The starting design was a nanobody modelled against a JAB domain-containing protein from Clostridium.

Target sequence: MTYKYIKPFYVNFDKEILVAITLDSKNYVTSISIVSIGTINTLHTTPVEVFKTAIITNSISILLVHNHPSGDPTPSKTDIEETLRFVESGELLGIKLLDHIILGDNTFFSFKKNNII

Starting nanobody: QVQLVESGGGLVQAGGSLRLSCAASGRDFVTVISGWFRQAPGKERESVAAIYRDDSYTHYADSVKGRFTISRDNSKNTVYLQMNSLKPEDTAVYYCAAFVIRPGRAGELYNYWGQGTQVTVSS

The two are predicted to dock like this:
């Protein structure tokens, strides 16, 4: 339902950029931060880097957004493994990972919509 | 709903300058990424420049680095593209795009496009 409002036009960049969007209890955005900037296939991120802004802003949930410069939003094995690790970290911290969105050309992948999280 | 309206396109001589504006209107949205794209006749749409909301991180296509500058005015929800040292190869329809989130609707992410504005650079 929610995803029918996402117009699947892409923002195509030459680097993988991971953005964290932190939210309060009313789902208002409290911060938007670039967590990491990488090259294709080398985006490395720790739970500290993902969650620190949410902790500082007293947020209760987080959204992750990153792009694949190839234009193919299909998550890699590493993307899946890292995302599951962030879910576990969020549960421990009380800061829920609501979704992880991968942007591609005219398309996107939602971990939540695809039942991975 | 969010609406993006580009302005500032036109005809300019090679070596000249133009400034494009992209005004975002609507309620209850937060822009995550704003960007400019262009499409020349018979070619695929390509990214030109992007700007991220909170870190003010900017990105440019190699073909425009040093000549184009993206900026924004958060008070007006407007993104600008300053285009200097224009070349005939810059001739295209320029599109503004924004990737947004709407508060109160967790997990709803939207990608909006403007209608496009023509930029023509004559030799």
């Amino acid at each position: 339902m929610t995803y029918k409002y996402i117009k699947p036009f892409y923002v195509n960049f030459d680097k993988e950029i991971l953005v964290a969007i932190t939210l309060d209890s009313k789902n208002y955005v409290t911060s938007i931060s670039i967590v990491s900037i990488g090259t294709i296939n080398t985006l490395h991120t720790t739970p500290v880097e993902v969650f620190k802004t949410a902790i500082i802003t007293n947020s209760i949930s987080i959204l992750l957004v990153h792009n694949h410069p190839s234009g193919d939003p299909t998550p890699s094995k590493t993307d899946i493994e890292e995302t599951l690790r962030f879910v576990e970290s969020g549960e421990l911290l009380g800061i829920k990972l609501l979704d992880h969105i991968i942007l591609g050309d005219n398309t996107f992948f939602s971990f939540k919509k695809n039942n991975i999280i | 709903q969010v609406q993006l309206v580009e302005s500032g396109g036109g005809l300019v001589q090679a070596g000249g300058s133009l400034r494009l504006s992209c005004a975002a209107s609507g309620r209850d949205f937060v822009t995550v990424i704003s960007g400019w794209f262009r499409q020349a006749p018979g070619k695929e749409r390509e990214s030109v420049a992007a700007i991220y909301r909170d870190d003010s991180y900017t990105h440019y296509a190699d073909s425009v680095k040093g000549r184009f500058t993206i900026s924004r005015d958060n008070s007006k929800n407007t993104v600008y593209l300053q285009m200097n040292s224009l070349k005939p190869e810059d001739t295209a329809v320029y599109y503004c795009a924004a990737f947004v989130i709407r508060p109160g609707r967790a997990g709803e992410l939207y990608n909006y496009w403007g209608q496009g504005t023509q930029v023509t650079v004559s030799s």

Residues are numbered sequentially along each chain, without an antibody numbering scheme. All structures and outcomes here are model predictions, and none was tested by experiment.

The nanobody lay across a largely hydrophobic surface of strands and loops. In CDR2, Y52 and Y57 covered a patch around target I17 and I34, while D54 and D55 hydrogen-bonded to the target backbone. V30 and V32 of CDR1 rested on target V29, I21 and I32. CDR3 placed F99 against target V65 and L103 and reached the loop bearing target N27 and Y28. Framework residues F37 and W113 met the target's N-terminal segment. Each round was compared with the parent sequence, the best design up to that point.

In round 1, the A106E + L109I mutations were predicted to compromise affinity for the target. Binder A106 had grazed target L23, N27 and L98, and L109 had rested on target I101, but the variant could not be placed with confidence. A charge near two leucines could be costly, as could branching close to the backbone at 109, though neither effect was isolated.

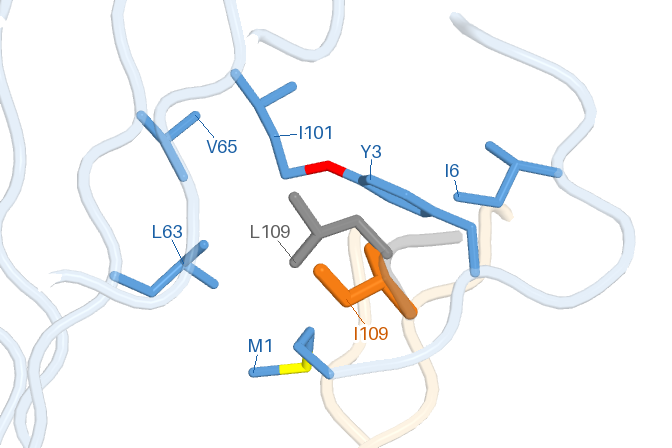
L109I is shown near target Y3, I6, V65 and I101, with the old side chain gray, the new one orange and target residues blue. Here and below, any dashes link polar atoms that lie close in one sampled model; the text follows the consensus of the predictions, so the two can differ.

The L109T variant of round 2 showed reduced predicted binding. No reliable pose remained, and this time a single mutation was responsible. Threonine is shorter and more polar than leucine, and probably could not replace its hydrophobic contact with target I101.

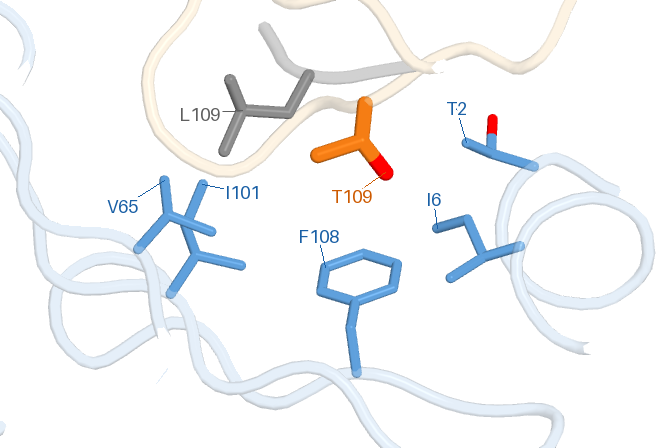
L109T is shown with target I6, V65 and I101.

In round 3, Y52K + Y57Q, when placed in the parent sequence, shifted modelled binding unfavorably. Binder Y52 had covered target F13, I17, V19 and I34, and Y57 had covered target I17, I34 and I37. With both rings replaced by flexible, polar side chains, the complex was poorly defined. Such residues would be expected to give up favorable contacts with water for little return on this nonpolar patch.

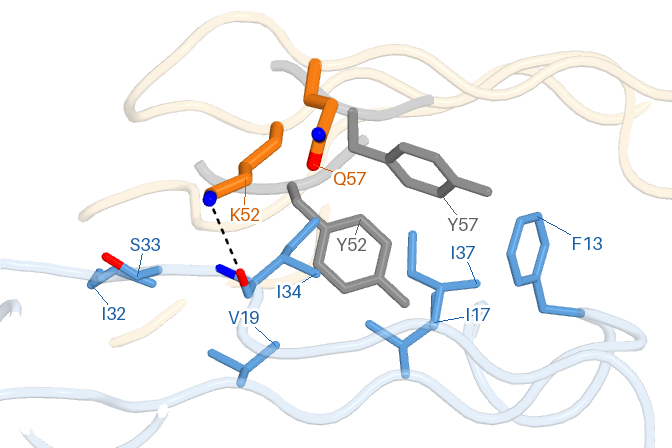
Y52K + Y57Q is shown with target F13, I17, V19, I34 and I37.

The I33G + L109W mutations of round 4 compromised predicted affinity. Binder I33 had only brushed target V11, while L109 had lain against target I101, and the variant found no dependable pose. Glycine may have loosened the nanobody's structure, or tryptophan may have been too bulky for the leucine's site. The pairing left the cause open.

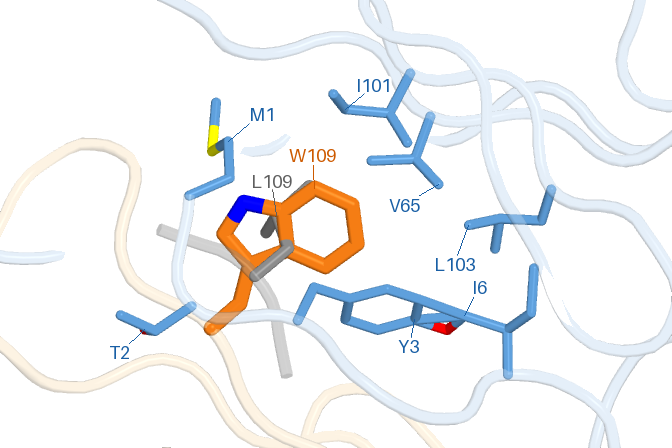
L109W is shown with target Y3, I6, V65, I101 and L103.

In round 5, the Y52F variant showed essentially unchanged predicted binding and was not kept. Phenylalanine still met target F13, I17 and V19 but no longer I34. Binder Y57 gained contact with target F13, and W113 lost target F9. In this parent sequence, the ring appeared able to do most of the work without its hydroxyl.

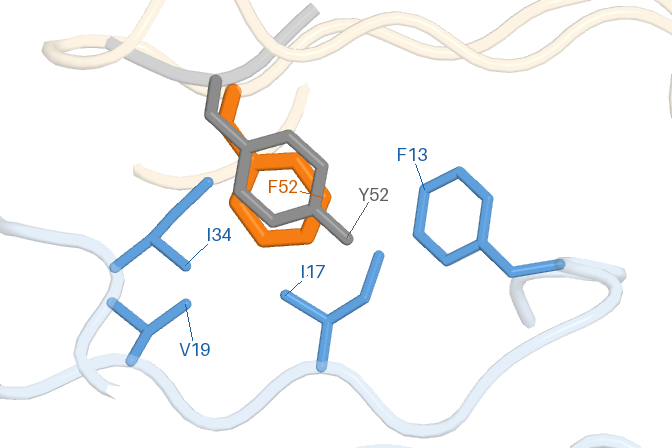
Y52F is shown with target F13, I17, V19 and I34.

Round 6 introduced Y57L + P103I, which shifted computed binding unfavorably. Binder Y57 had spanned target I17, I34 and I37, and P103 had leaned on target Y28, but the variant's position was uncertain. Both replacements were hydrophobic, so nonpolar character alone did not appear sufficient. The loss of the flat ring, of proline's backbone restraint, or of both might have mattered.

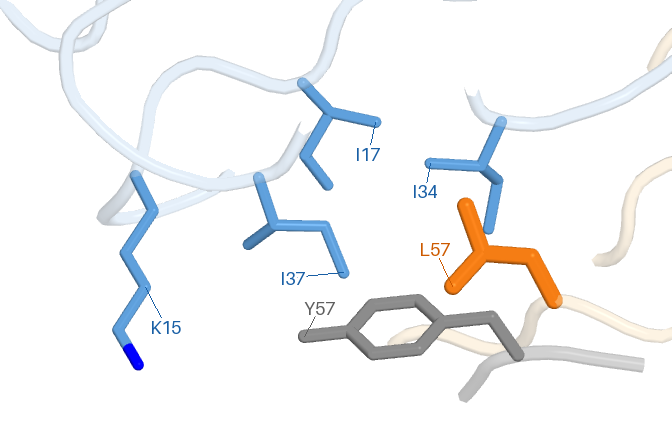
Y57L is shown with target K15, I17, I34 and I37.

The E108L mutation in round 7 was predicted to spare affinity and was not retained. Binder E108 had made no stable contact, whereas leucine reached target T2, and binder A50 picked up target V11. A contact near the end of the target chain, probably still exposed to water, seemed to be worth little.

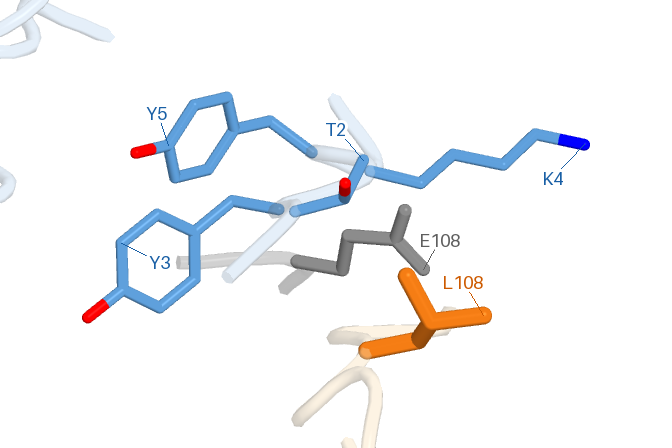
E108L is shown with target T2, Y3, K4 and Y5.

The D55S + G104S variant of round 8 showed reduced modelled binding. Binder D55 had touched target I34 and hydrogen-bonded to its backbone, while G104 had formed a backbone-to-backbone hydrogen bond with target N27. No convincing pose survived. Serine may have been too short at 55, or at 104 may have disfavored a turn open to glycine.

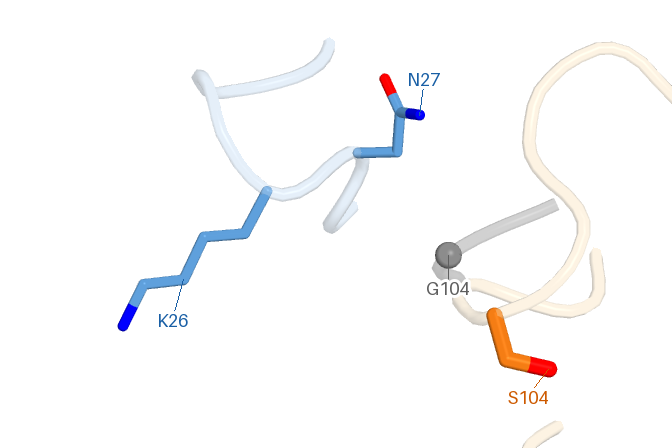
G104S is shown near target K26 and N27, with the variant laid onto the earlier design's pose.

In round 9, N111W left predicted binding about where it was and was set aside. Binder N111 had contacted target K7 and F9, with a hydrogen bond to the F9 backbone. Tryptophan instead lay against target I6, P8, F9 and L103, and its backbone bonded to that of target Y5. Binder Y110 gained target K4, while D54 lost its hydrogen bond to target I32. The broader packing may simply have offset what was given up.

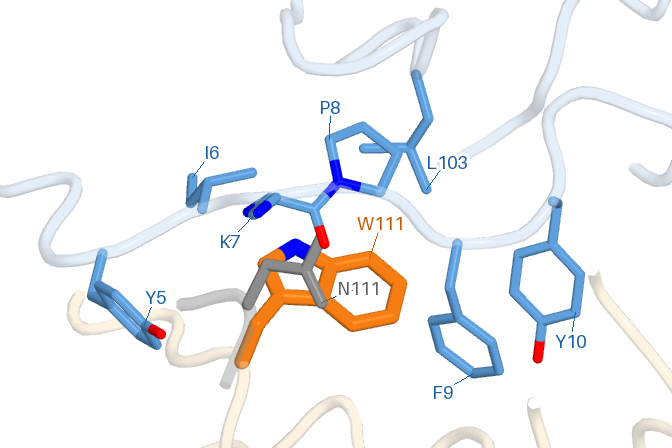
N111W is shown with target Y5, I6, P8, F9 and L103.

Round 10 tested Y57Q alone, and the mutation compromised predicted affinity. Without the tyrosine over target I17, I34 and I37, the nanobody again had no well-defined placement. This mutation could therefore account for round 3 without any contribution from Y52K. Together with round 6, it suggested a need for a broad aromatic side chain at 57.

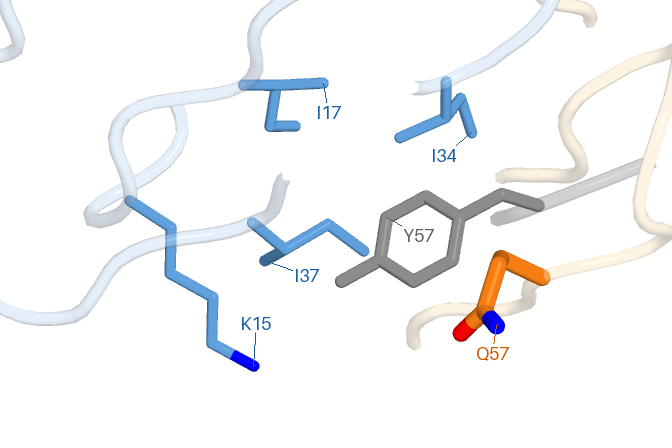
Y57Q is shown with target K15, I17, I34 and I37.

In round 11, the G107P variant showed greatly improved predicted binding and became the parent sequence. Glycine had only skimmed target Y3 and L63, whereas proline sat against target L23 and N27. The backbone-to-backbone bond between binder G104 and target N27 gave way to hydrogen bonds from the G104 and R105 backbones to that asparagine. Binder Y110 gained target K4, and F37 lost target Y10. Proline adds nonpolar surface and restricts backbone rotation, so it plausibly both filled a space and held CDR3 in a suitable shape.

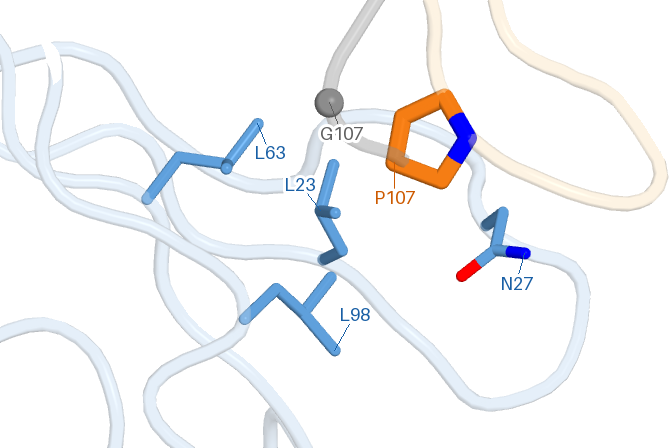
G107P is shown with target L23, N27, L63 and L98, with the old binder laid onto the new pose.

In round 12, D55N + A106P shifted predicted binding favorably, and both mutations were carried forward. Binder D55 had no persistent contact in this parent sequence, and neither did asparagine. At 106, alanine had lightly touched target T2 and N27, while proline settled against target M1 and T2. The hydrogen bond from binder R105 to target N27 was lost. Added packing and a stiffer loop offered one explanation, but removing the charge at 55 could also have contributed.

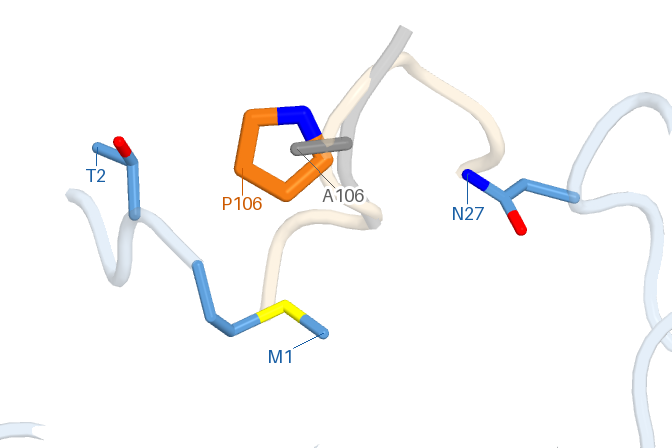
A106P is shown with target M1, T2 and N27.

Round 13 returned to Y52F, and the mutation now compromised predicted affinity. Phenylalanine kept tyrosine's contacts with target F13, I17, V19 and I34, although neighboring binder R53 lost target I32. These contacts did not clearly explain the decline. The contrast with round 5 showed that a mutation tolerated in one parent sequence need not be tolerated in another.

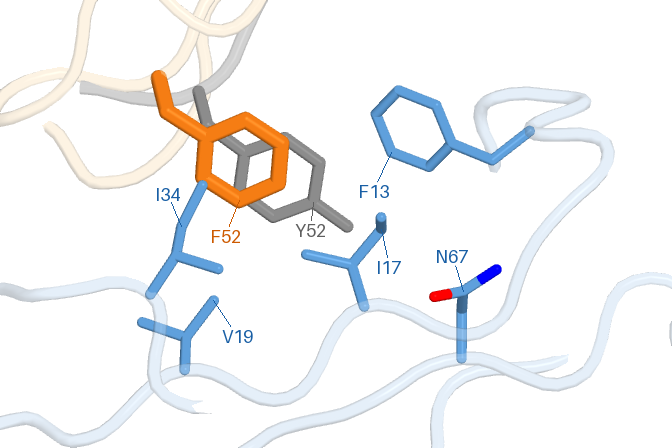
Y52F is shown with target F13, I17, V19, I34 and N67.

The I101V + Y110Q variant of round 14 showed largely unchanged computed binding and was not adopted. Valine at binder position 101 preserved the contacts with target I21 and V29, while glutamine gave up the packing of Y110 on target K4 and Y5. Binder D54 gained target S33, and P107 lost target M1. The ring at 110 thus seemed dispensable, at least in this combination.

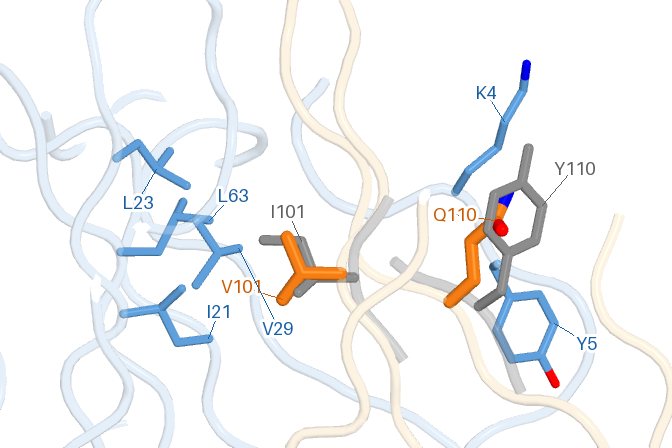
I101V + Y110Q is shown with target K4, Y5, I21 and V29.

In round 15, V32I left modelled binding much as it was, so valine stayed. Both side chains contacted target I21 and I32. Binder D54 also gained target I34, and R105 formed a hydrogen bond to the backbone of target S25. The site apparently had room for another carbon but offered little reward for it.

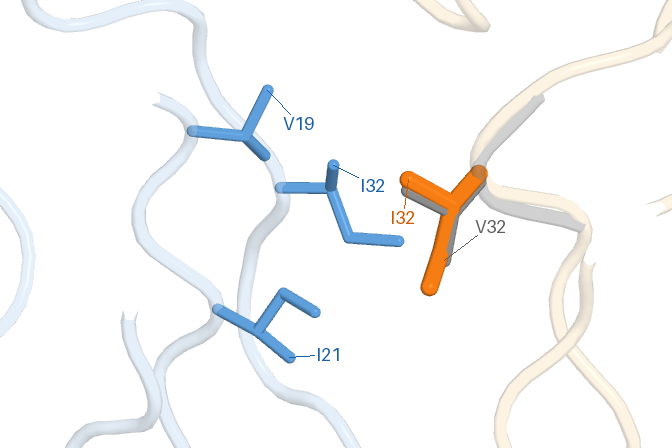
V32I is shown with target V19, I21 and I32.

The P106T + P107N mutations of round 16 were predicted to compromise affinity severely. Threonine kept target T2 but lost M1, and asparagine kept target M1 but lost L23 and N27. Two rigid, nonpolar residues had given way to more flexible, polar ones, probably costing both packing and loop order. Their shares could not be separated, but the result agreed with the isolated effect of proline in round 11.

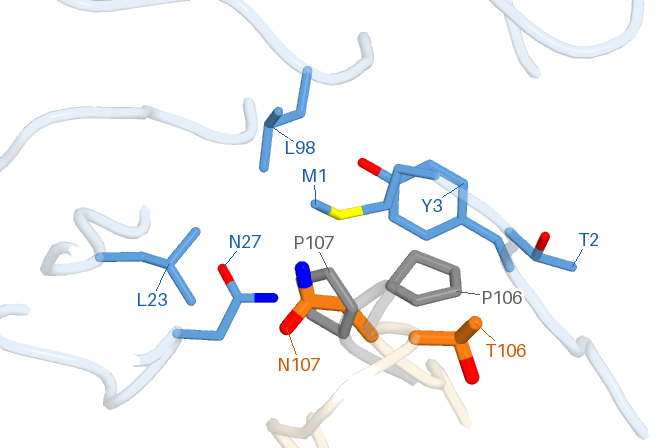
P106T + P107N is shown with target M1, T2, L23 and N27.

In round 17, the P103S variant showed about the same predicted binding and was not kept. Serine still touched target Y28, while binder N111 gained target I6 and W113 gained target P8. Unlike the pair at 106 and 107, this proline appeared replaceable, at least by a small residue in this parent sequence.

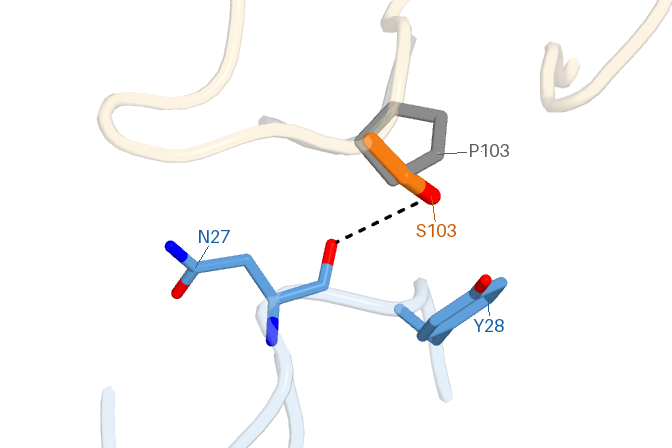
P103S is shown with target N27 and Y28.

The best design overall was that of round 12, carrying D55N + A106P + G107P. Its predicted binding was far better than that of the starting design, although the interface was modelled with only moderate confidence.

Final nanobody: QVQLVESGGGLVQAGGSLRLSCAASGRDFVTVISGWFRQAPGKERESVAAIYRDNSYTHYADSVKGRFTISRDNSKNTVYLQMNSLKPEDTAVYYCAAFVIRPGRPPELYNYWGQGTQVTVSS

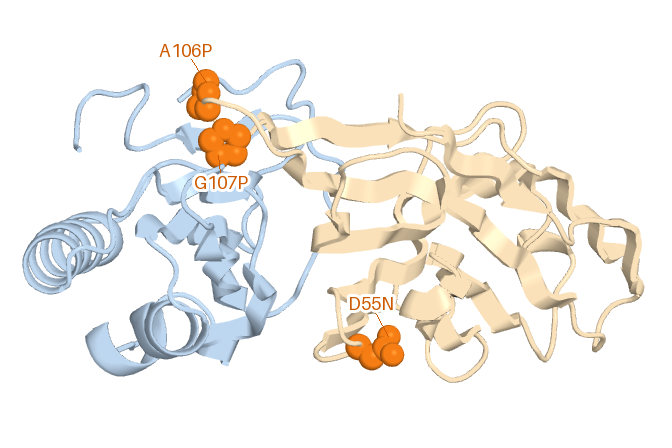
The whole final complex is shown with the target pale blue, the binder pale orange and the side chains that differ from the start as orange spheres.

Taken together, the predictions favored hydrophobic cover for the target's strands and a restrained CDR3. The clearest preference was for proline at binder position 107, against target L23 and N27. Proline at 106, beside target M1 and T2, was also favored, though only tested in combination. Tyrosines at binder 52 and 57 suited the patch of target F13, I17, V19, I34 and I37. Leucine was preferred at binder 109, where it finally nestled among target Y3, I6, L63 and I101. Medium-sized aliphatic residues suited binder 32 and 101, both next to target I21.

The final model also surrounded target F9 with binder residues including F37, F99 and W113, and showed a salt bridge from binder E108 to target K4. These features were not shown to be required. The predictions argued against polar replacements at 57 and 109, against removing the paired prolines and, less firmly, against disturbing G104. Extra hydrophobic bulk at 32, 108 or 111 brought no expected gain, even where it added contacts.